# A minibinder against a Streptomyces recombinase family protein

The starting design is a 94-residue minibinder that lays one of its strands alongside a strand of its target, a recombinase family protein from Streptomyces. All structures and binding effects here are inferred by computation, not observed.

Target sequence: MAVYVLVTPGQDPAARLAAAQALASQQGWTVVTVTFDTTGPTDPATRPQLARLLGAVTRGDVQAIVAASRTDISPFDDQYLHVLDQLQARGGGLALACDETSL

Starting design: PIGAARRGIREIFEKAKRERISLADLALMLLVHAYRVLKKVPIKGSQERRREIEDILNELAREFGYKVNFRVYYDVDPKTGAQSPTLEVVPRNN

A model of the two together, with the target as the first chain:
């Protein structure tokens, strides 16, 4: 499992990282990677650490991504579903510490 | 400045042992600390500093009895200036 969150430039990532980590701990998942992007809510395709994790899923180094909420991926349905499709196509998955309808 | 980074990392490992913090939470604390150090370094020197931080992490992980190594990545997008780190936890076999 990999923990991934998104923050804006200058925003402290610690609280969002802790929320995602807490889900992984609650589920008993082994976390092998922790990371975050600092781009803010840009197109997910432009995010360097998310791209690194998608590559890791393709290689089988990471089974799934754990995020704090849907907003770590995208508040926009088309972008969010595209990332979910990419993960599924690569044999991976996505878990959110908060409900998908939560922002 | 690398001496201050070493002291900060040591304090994190000491806190983790004292408070019996999980390896996963330790990795989170180390990621945030590495980011704070690296974002202050000019881009030209950031990969050398990243390597120095990685070496310190692994030296101290061994000193404190952890059975893992850490791998650190640090990326700066030259078009946007966005800076982002990754910390990987890698089993140290044997």
């Amino acid at each position: 499992m990999a923990v991934y969150v998104l923050v804006t430039p200058g925003q402290d990532p610690a609280a969002r990282l802790a929320a995602a980590q807490a889900l992984a701990s609650q589920q008993g998942w082994t976390v092998v990677t922790v990371t975050f992007d600092t781009t803010g809510p840009t197109d997910p395709a432009t995010r360097p650490q998310l791209a690194r994790l998608l590559g890791a899923v393709t290689r089988g180094d990471v089974q799934a991504i754990v995020a704090a909420s849907r907003t770590d991926i995208s508040p926009f349905d088309d972008q969010y579903l595209h990332v979910l499709d990419q993960l599924q196509a690569r044999g991976g998955g996505l878990a959110l510490a908060c409900d998908e309808t939560s922002l | 400045p690398i001496g201050a980074a070493r002291r900060g990392i040591r304090e994190i490992f000491e806190k983790a042992k004292r408070e019996r913090i999980s390896l996963a939470d330790l990795a989170l604390m180390l990621l945030v600390h590495a980011y704070r150090v690296l974002k202050k370094v000019p881009i030209k020197g950031s990969q050398e500093r990243r390597r120095e931080i990685e070496d310190i992490l692994n030296e101290l992980a061994r000193e404190f009895g952890y059975k893992v190594n850490f791998r650190v990545y640090y990326d700066v997008d030259p078009k946007t200036g966005a800076q982002s780190p990754t910390l990987e936890v890698v089993p140290r076999n044997n």

The binder's second strand, from Gln83 to Val89, runs along target residues Val32 to Thr38, held by backbone hydrogen bonds. Its second helix rests Leu28, Leu31 and Tyr35 on a surface that includes the target's Leu17, Val34 and Phe36. From its first strand, Tyr73 and Asp75 reach the target helix bearing Gln49 and Arg52. Each design is compared with the reference, the best design so far.

## L31H

Binder Leu31, on the second helix, lies against the target's Val34, Thr35 and Phe36. With histidine there, computed binding goes down sharply, and the starting design remains the reference. The variant cannot be placed reliably, probably because a polar ring suits this greasy patch poorly.

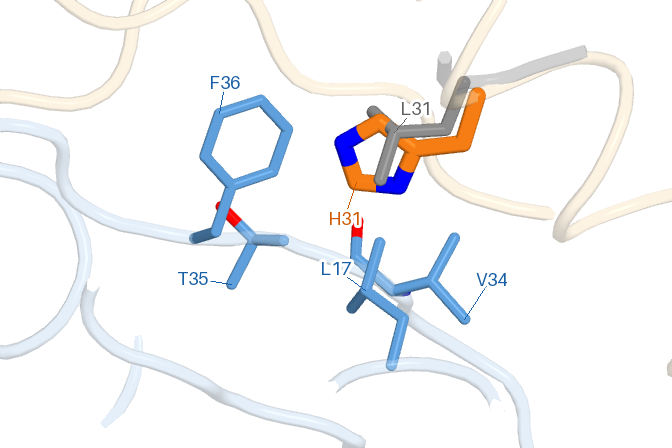
L31H laid onto the earlier pose, with the old side chain gray, the new one orange, and target Leu17, Val34, Thr35 and Phe36 blue. These views use one predicted model apiece and draw its polar contacts as dashes; the text goes by what most predictions agree on, which may be fewer bonds.

## D75A

Asp75, on the binder's first strand, hydrogen-bonds to target Gln49 and forms a salt bridge with Arg52. The alanine design scores far below the reference and is dropped. No dependable binding mode emerges, but alanine can make neither interaction, which likely explains the loss.

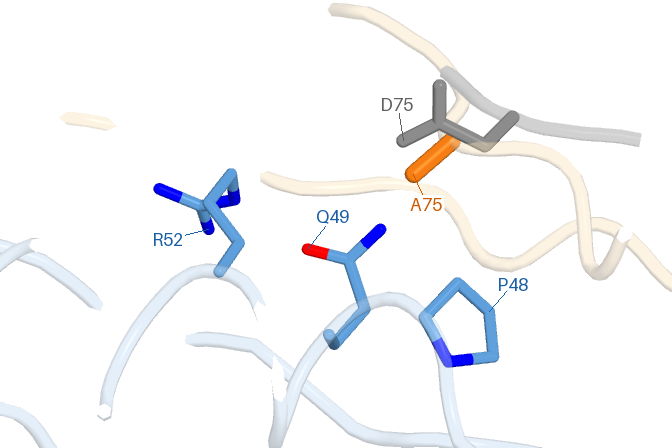
D75A with target Pro48, Gln49 and Arg52.

## Y73H

On the same strand, binder Tyr73 leans on target Arg52. Histidine makes the modelled interaction much stronger, and this design becomes the reference. His73 keeps the packing and adds a hydrogen bond to Arg52, while binder Glu88 eases away from target Thr33. The gain could come from that bond, or simply from removing a tyrosine hydroxyl that fits poorly.

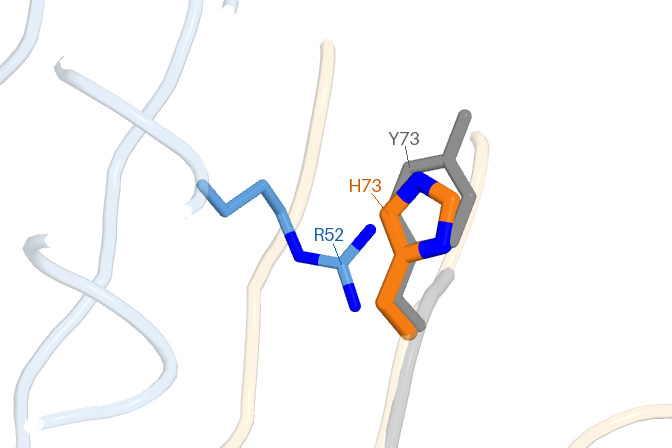
Y73H beside target Arg52.

## S84Y

Ser84, on the binder's second strand, hydrogen-bonds to target Asp37 and meets Gln49 through packing and a backbone hydrogen bond. Tyrosine is predicted to be very harmful, so serine stays. The binder's placement becomes uncertain; presumably a large ring cannot fit this small polar site.

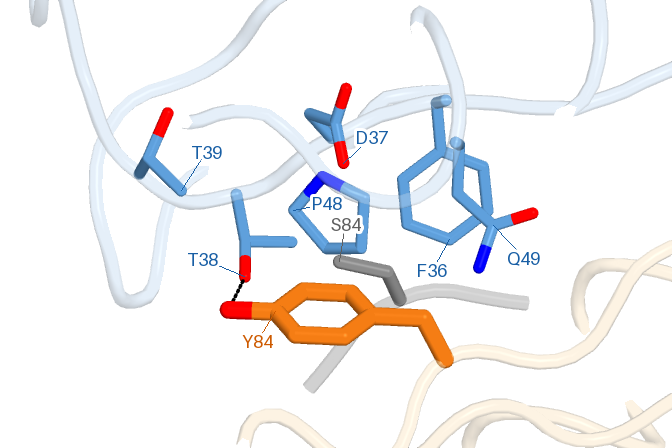
S84Y among target Phe36, Asp37, Thr38, Thr39, Pro48 and Gln49.

## V89I

Farther along, binder Val89 pairs backbone to backbone with target Val32 and packs against it. With isoleucine, computed binding goes up, and the edit joins Y73H in the reference. The contacts are unchanged, though the extra carbon may fill the space better while keeping the beta-branching that strands favor.

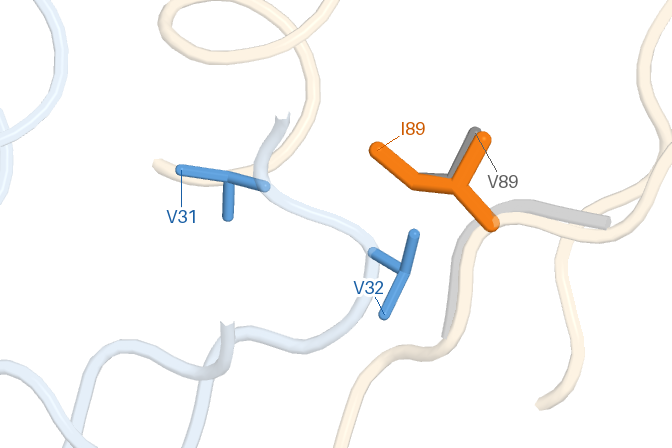
V89I with target Val31 and Val32.

## E88L

Next door, binder Glu88 only grazes the target's Val32 and Thr33. The modelled interface deteriorates with leucine, and the edit is set aside. Leucine makes no closer contact, and hydrogen bonds disappear between binder Ala24 and target Gln21 and between binder His73 and target Arg52. This position may prefer a polar residue, although the local contacts do not explain those distant losses.

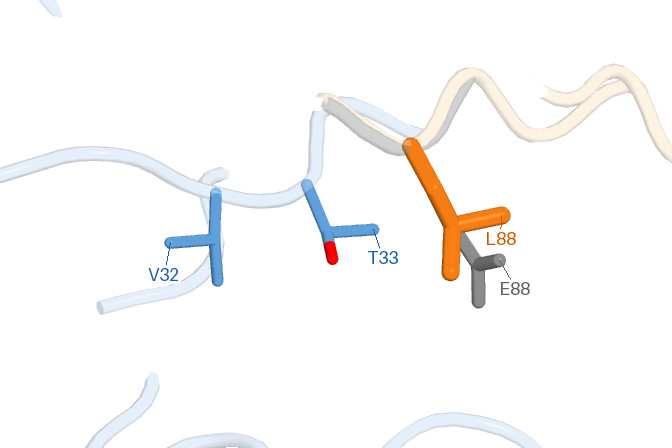
E88L near target Val32 and Thr33.

## P85D

Pro85, in the binder's second strand, sits against target Phe36 and makes a backbone hydrogen bond to Thr35. Aspartate leaves the modelled interaction much weaker and is not kept. The complex has no trustworthy arrangement, plausibly because a charge now faces an aromatic ring and the backbone has lost proline's restraint.

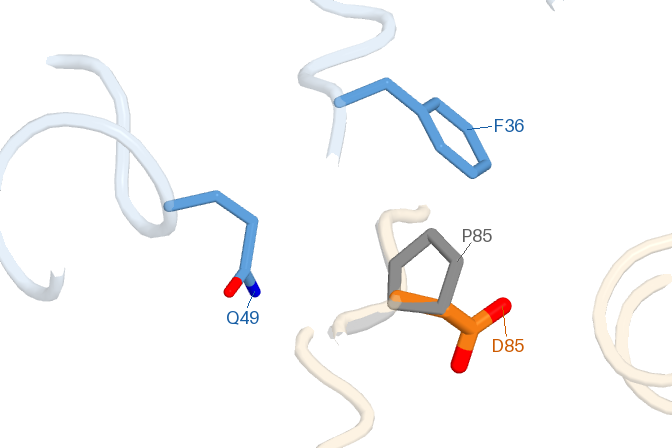
P85D with target Phe36 and Gln49.

## Q83G

Binder Gln83 begins that strand, hydrogen-bonding through its backbone to target Thr38. Glycine is predicted to be helpful and is carried forward with Y73H and V89I. The backbone bond survives, and the binder gains packing from Ser84 onto target Asp37 and from Leu87 onto target Val34. Glycine's flexibility may let the strand settle closer.

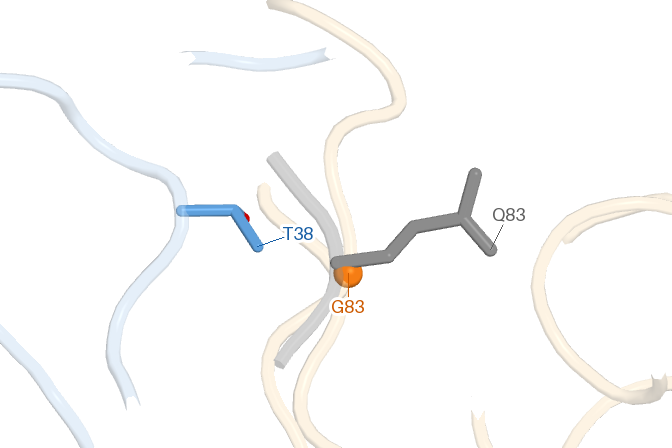
Q83G beside target Thr38.

## H73F

Binder His73 both packs against target Arg52 and hydrogen-bonds to it. With phenylalanine, the design scores about level with the reference, which keeps histidine. Phe73 retains only the packing, and binder Glu88 regains contact with target Thr33. The hydrogen bond thus looks dispensable, suggesting that tyrosine's hydroxyl was the earlier problem.

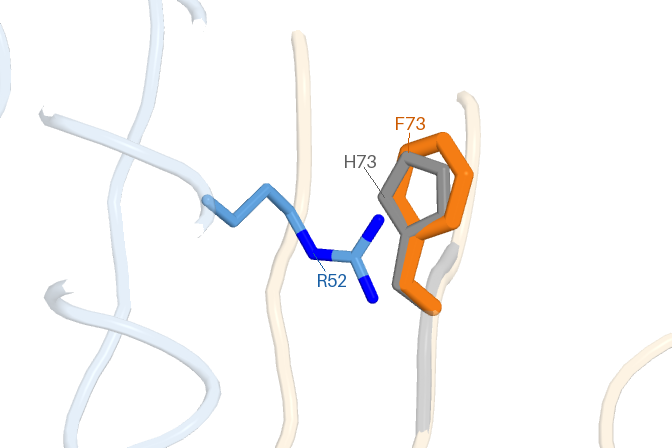
H73F beside target Arg52.

## Y35V

Tyr35, on the binder's second helix, covers the target's Phe36 and Thr38. Shortening it to valine sends computed binding far down, so tyrosine remains. Valine reaches only Phe36; binder Arg36 also loses its salt bridge to target Asp12, and binder Leu87 its packing on target Val34. The ring's reach probably helps seat the helix.

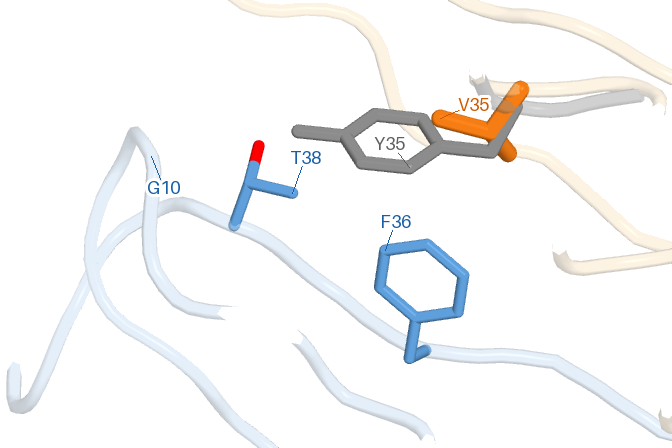
Y35V with target Gly10, Phe36 and Thr38.

## G3N

Gly3, in the binder's first helix, has no lasting contact with the target. Asparagine is predicted to be harmless but offers no gain, and the reference stands. It makes no steady contact either, consistent with a position outside the interface.

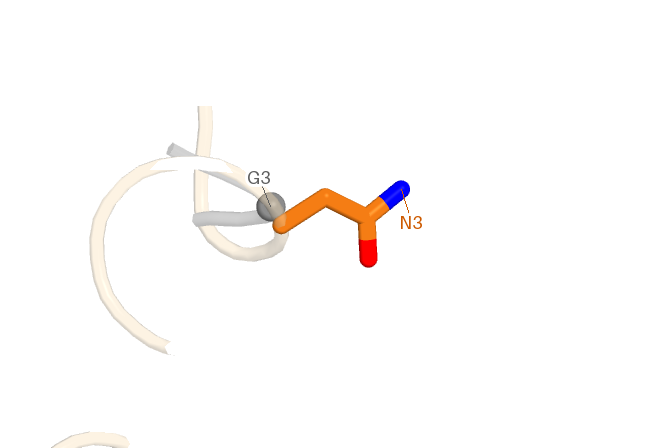
G3N, with no target residue close enough to draw.

## E88D

This edit shortens binder Glu88, which lightly brushes target Val32 and Thr33, while keeping its charge. Computed binding is essentially unchanged, and glutamate stays. Aspartate adds a hydrogen bond to Thr33 without evident benefit. Set beside leucine, it suggests that polarity or charge matters more here than a particular contact.

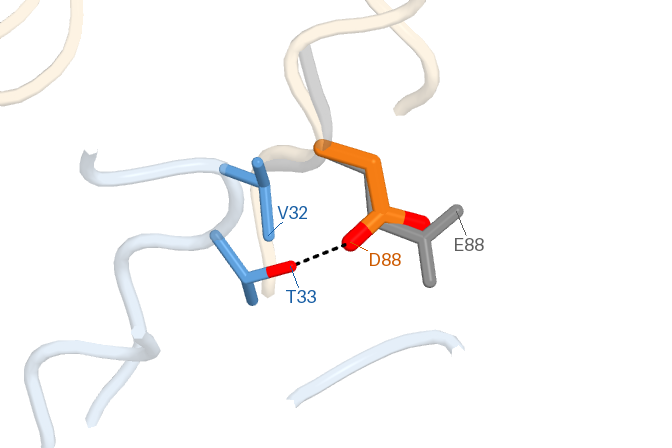
E88D near target Val32 and Thr33.

## Y35F

Here binder Tyr35, lying over target Phe36 and Thr38, loses just its hydroxyl. The modelled interface holds steady, and the reference is unchanged. Phenylalanine touches the same residues, so the ring is likely what valine was missing.

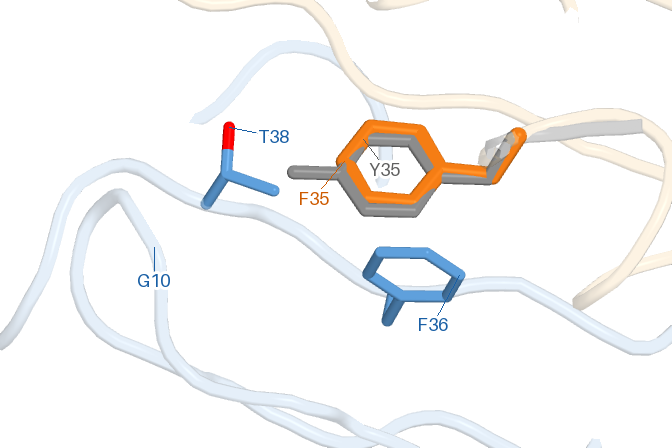
Y35F with target Gly10, Phe36 and Thr38.

## V32Y

The binder's own Val32, on the second helix, scarcely reaches target Asp12 and Leu17. The tyrosine design scores below the reference and is dropped. The ring packs against target Pro13, and binder Leu28 picks up target Val34, but the salt bridge from binder Arg36 to target Asp12 is lost. The added bulk may displace that pair, costing more than the packing returns.

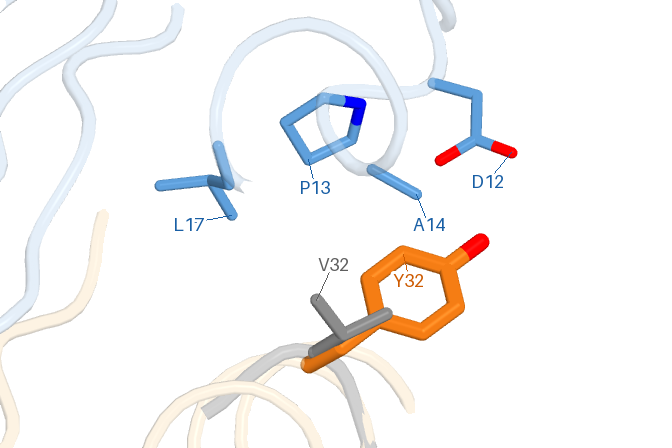
V32Y among target Asp12, Pro13, Ala14 and Leu17.

## P85L

Leucine now replaces binder Pro85, which rests on target Phe36 and makes backbone hydrogen bonds with Thr35 and Phe36. The modelled interface deteriorates badly, and proline stays. The local contacts persist, but others rearrange. Binder Asp25, Tyr35 and Ala82 gain contacts with target Gln21, Pro13 and Pro9, respectively, while binder Leu31 stops packing on target Thr35 and binder Leu87 on target Val34. Since aspartate also fares poorly, proline's compact, rigid ring seems to matter beyond its hydrophobicity.

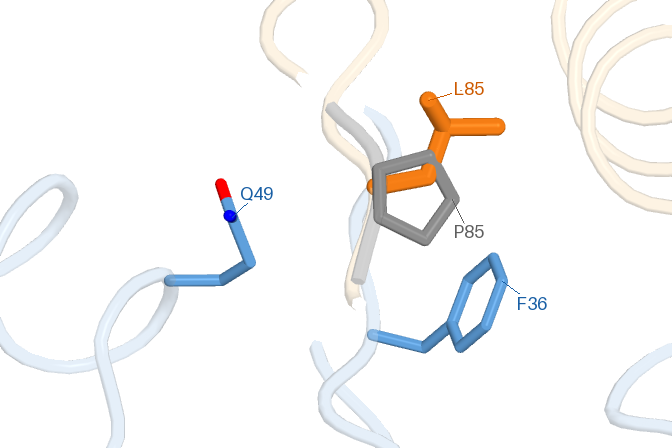
P85L with target Phe36 and Gln49.

## G83L

Binder Gly83 holds target Thr38 by a backbone hydrogen bond. With leucine, the modelled interaction gets weaker, so glycine is retained. That bond remains and binder Ala82 meets target Pro9, but binder His73 loses its hydrogen bond to target Arg52, and binder Leu87 its packing on target Val34. Like glutamine, leucine may keep the strand from settling.

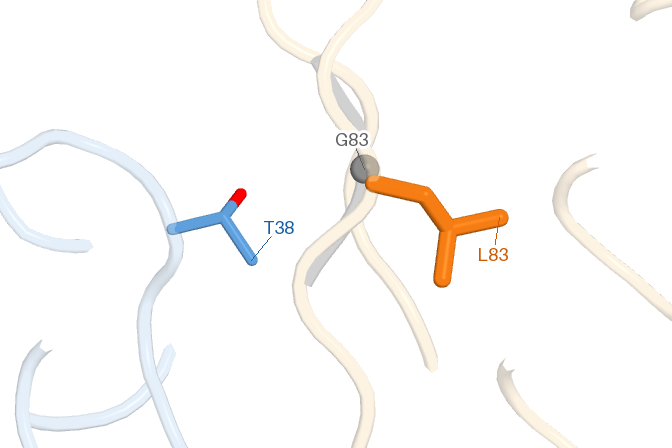
G83L beside target Thr38.

## L31V

In the reference, binder Leu31 contacts target Leu17, Val34, Thr35 and Phe36. Valine leaves computed binding about where it was and is not adopted. It keeps only Val34 and Phe36, while binder Leu28 gains target Ala18 and binder Leu87 stops packing on target Val34. Given the histidine result, nonpolar character appears more important here than exact size.

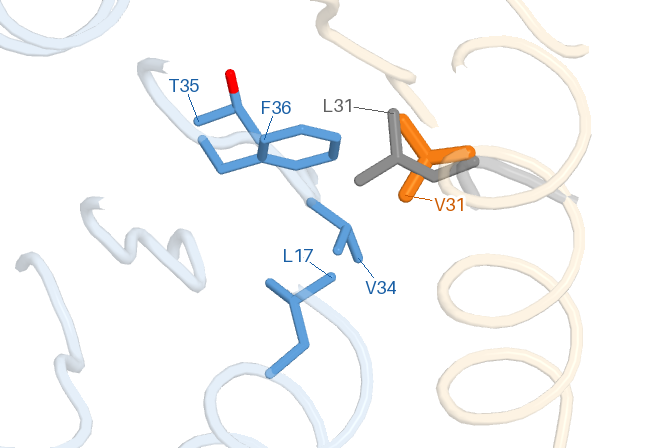
L31V with target Leu17, Val34, Thr35 and Phe36.

## Y73H, V89I and Q83G together

The best design carries Y73H, V89I and Q83G. It scores far above the starting design, and its interface is predicted with confidence.

Final design: PIGAARRGIREIFEKAKRERISLADLALMLLVHAYRVLKKVPIKGSQERRREIEDILNELAREFGYKVNFRVHYDVDPKTGAGSPTLEIVPRNN

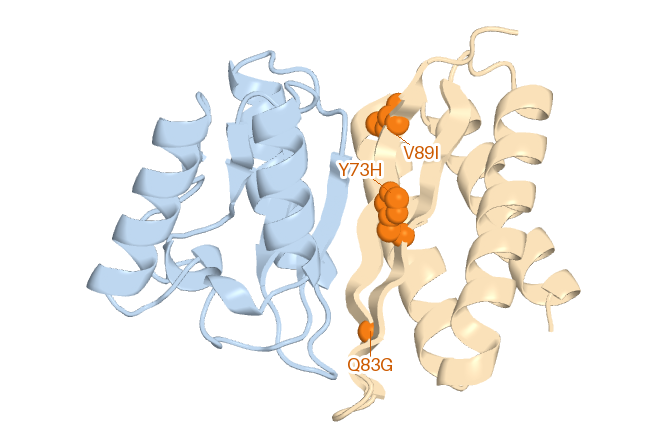
The final complex, with the target pale blue, the binder pale orange, and the side chains that differ from the start as orange spheres.

## What this target wants from a binder

The predictions favor a binder strand paired along target Val32 to Thr38. It does best with glycine at 83, a small polar serine at 84, proline at 85 and isoleucine at 89, while either acidic residue serves at 88. Binder Thr86 and Leu87 also line this strand's interface, though neither was varied.

Over the hydrophobic patch around target Val34 and Phe36, the models prefer an aliphatic residue at binder position 31 and an aromatic ring at 35. The salt bridge from binder Arg36 to target Asp12 also looks worth preserving. Facing target Gln49 and Arg52, they favor aspartate at binder position 75 and histidine or phenylalanine at 73.

The binder choices predicted to be costly are histidine at 31, a short side chain at 35, tyrosine at 73, loss of the acid at 75, replacement of Pro85, leucine at 88, and bulk at 32, 83 or 84. An extra contact alone does not reliably raise computed binding; fitting without disturbing the neighboring contacts seems to count for more.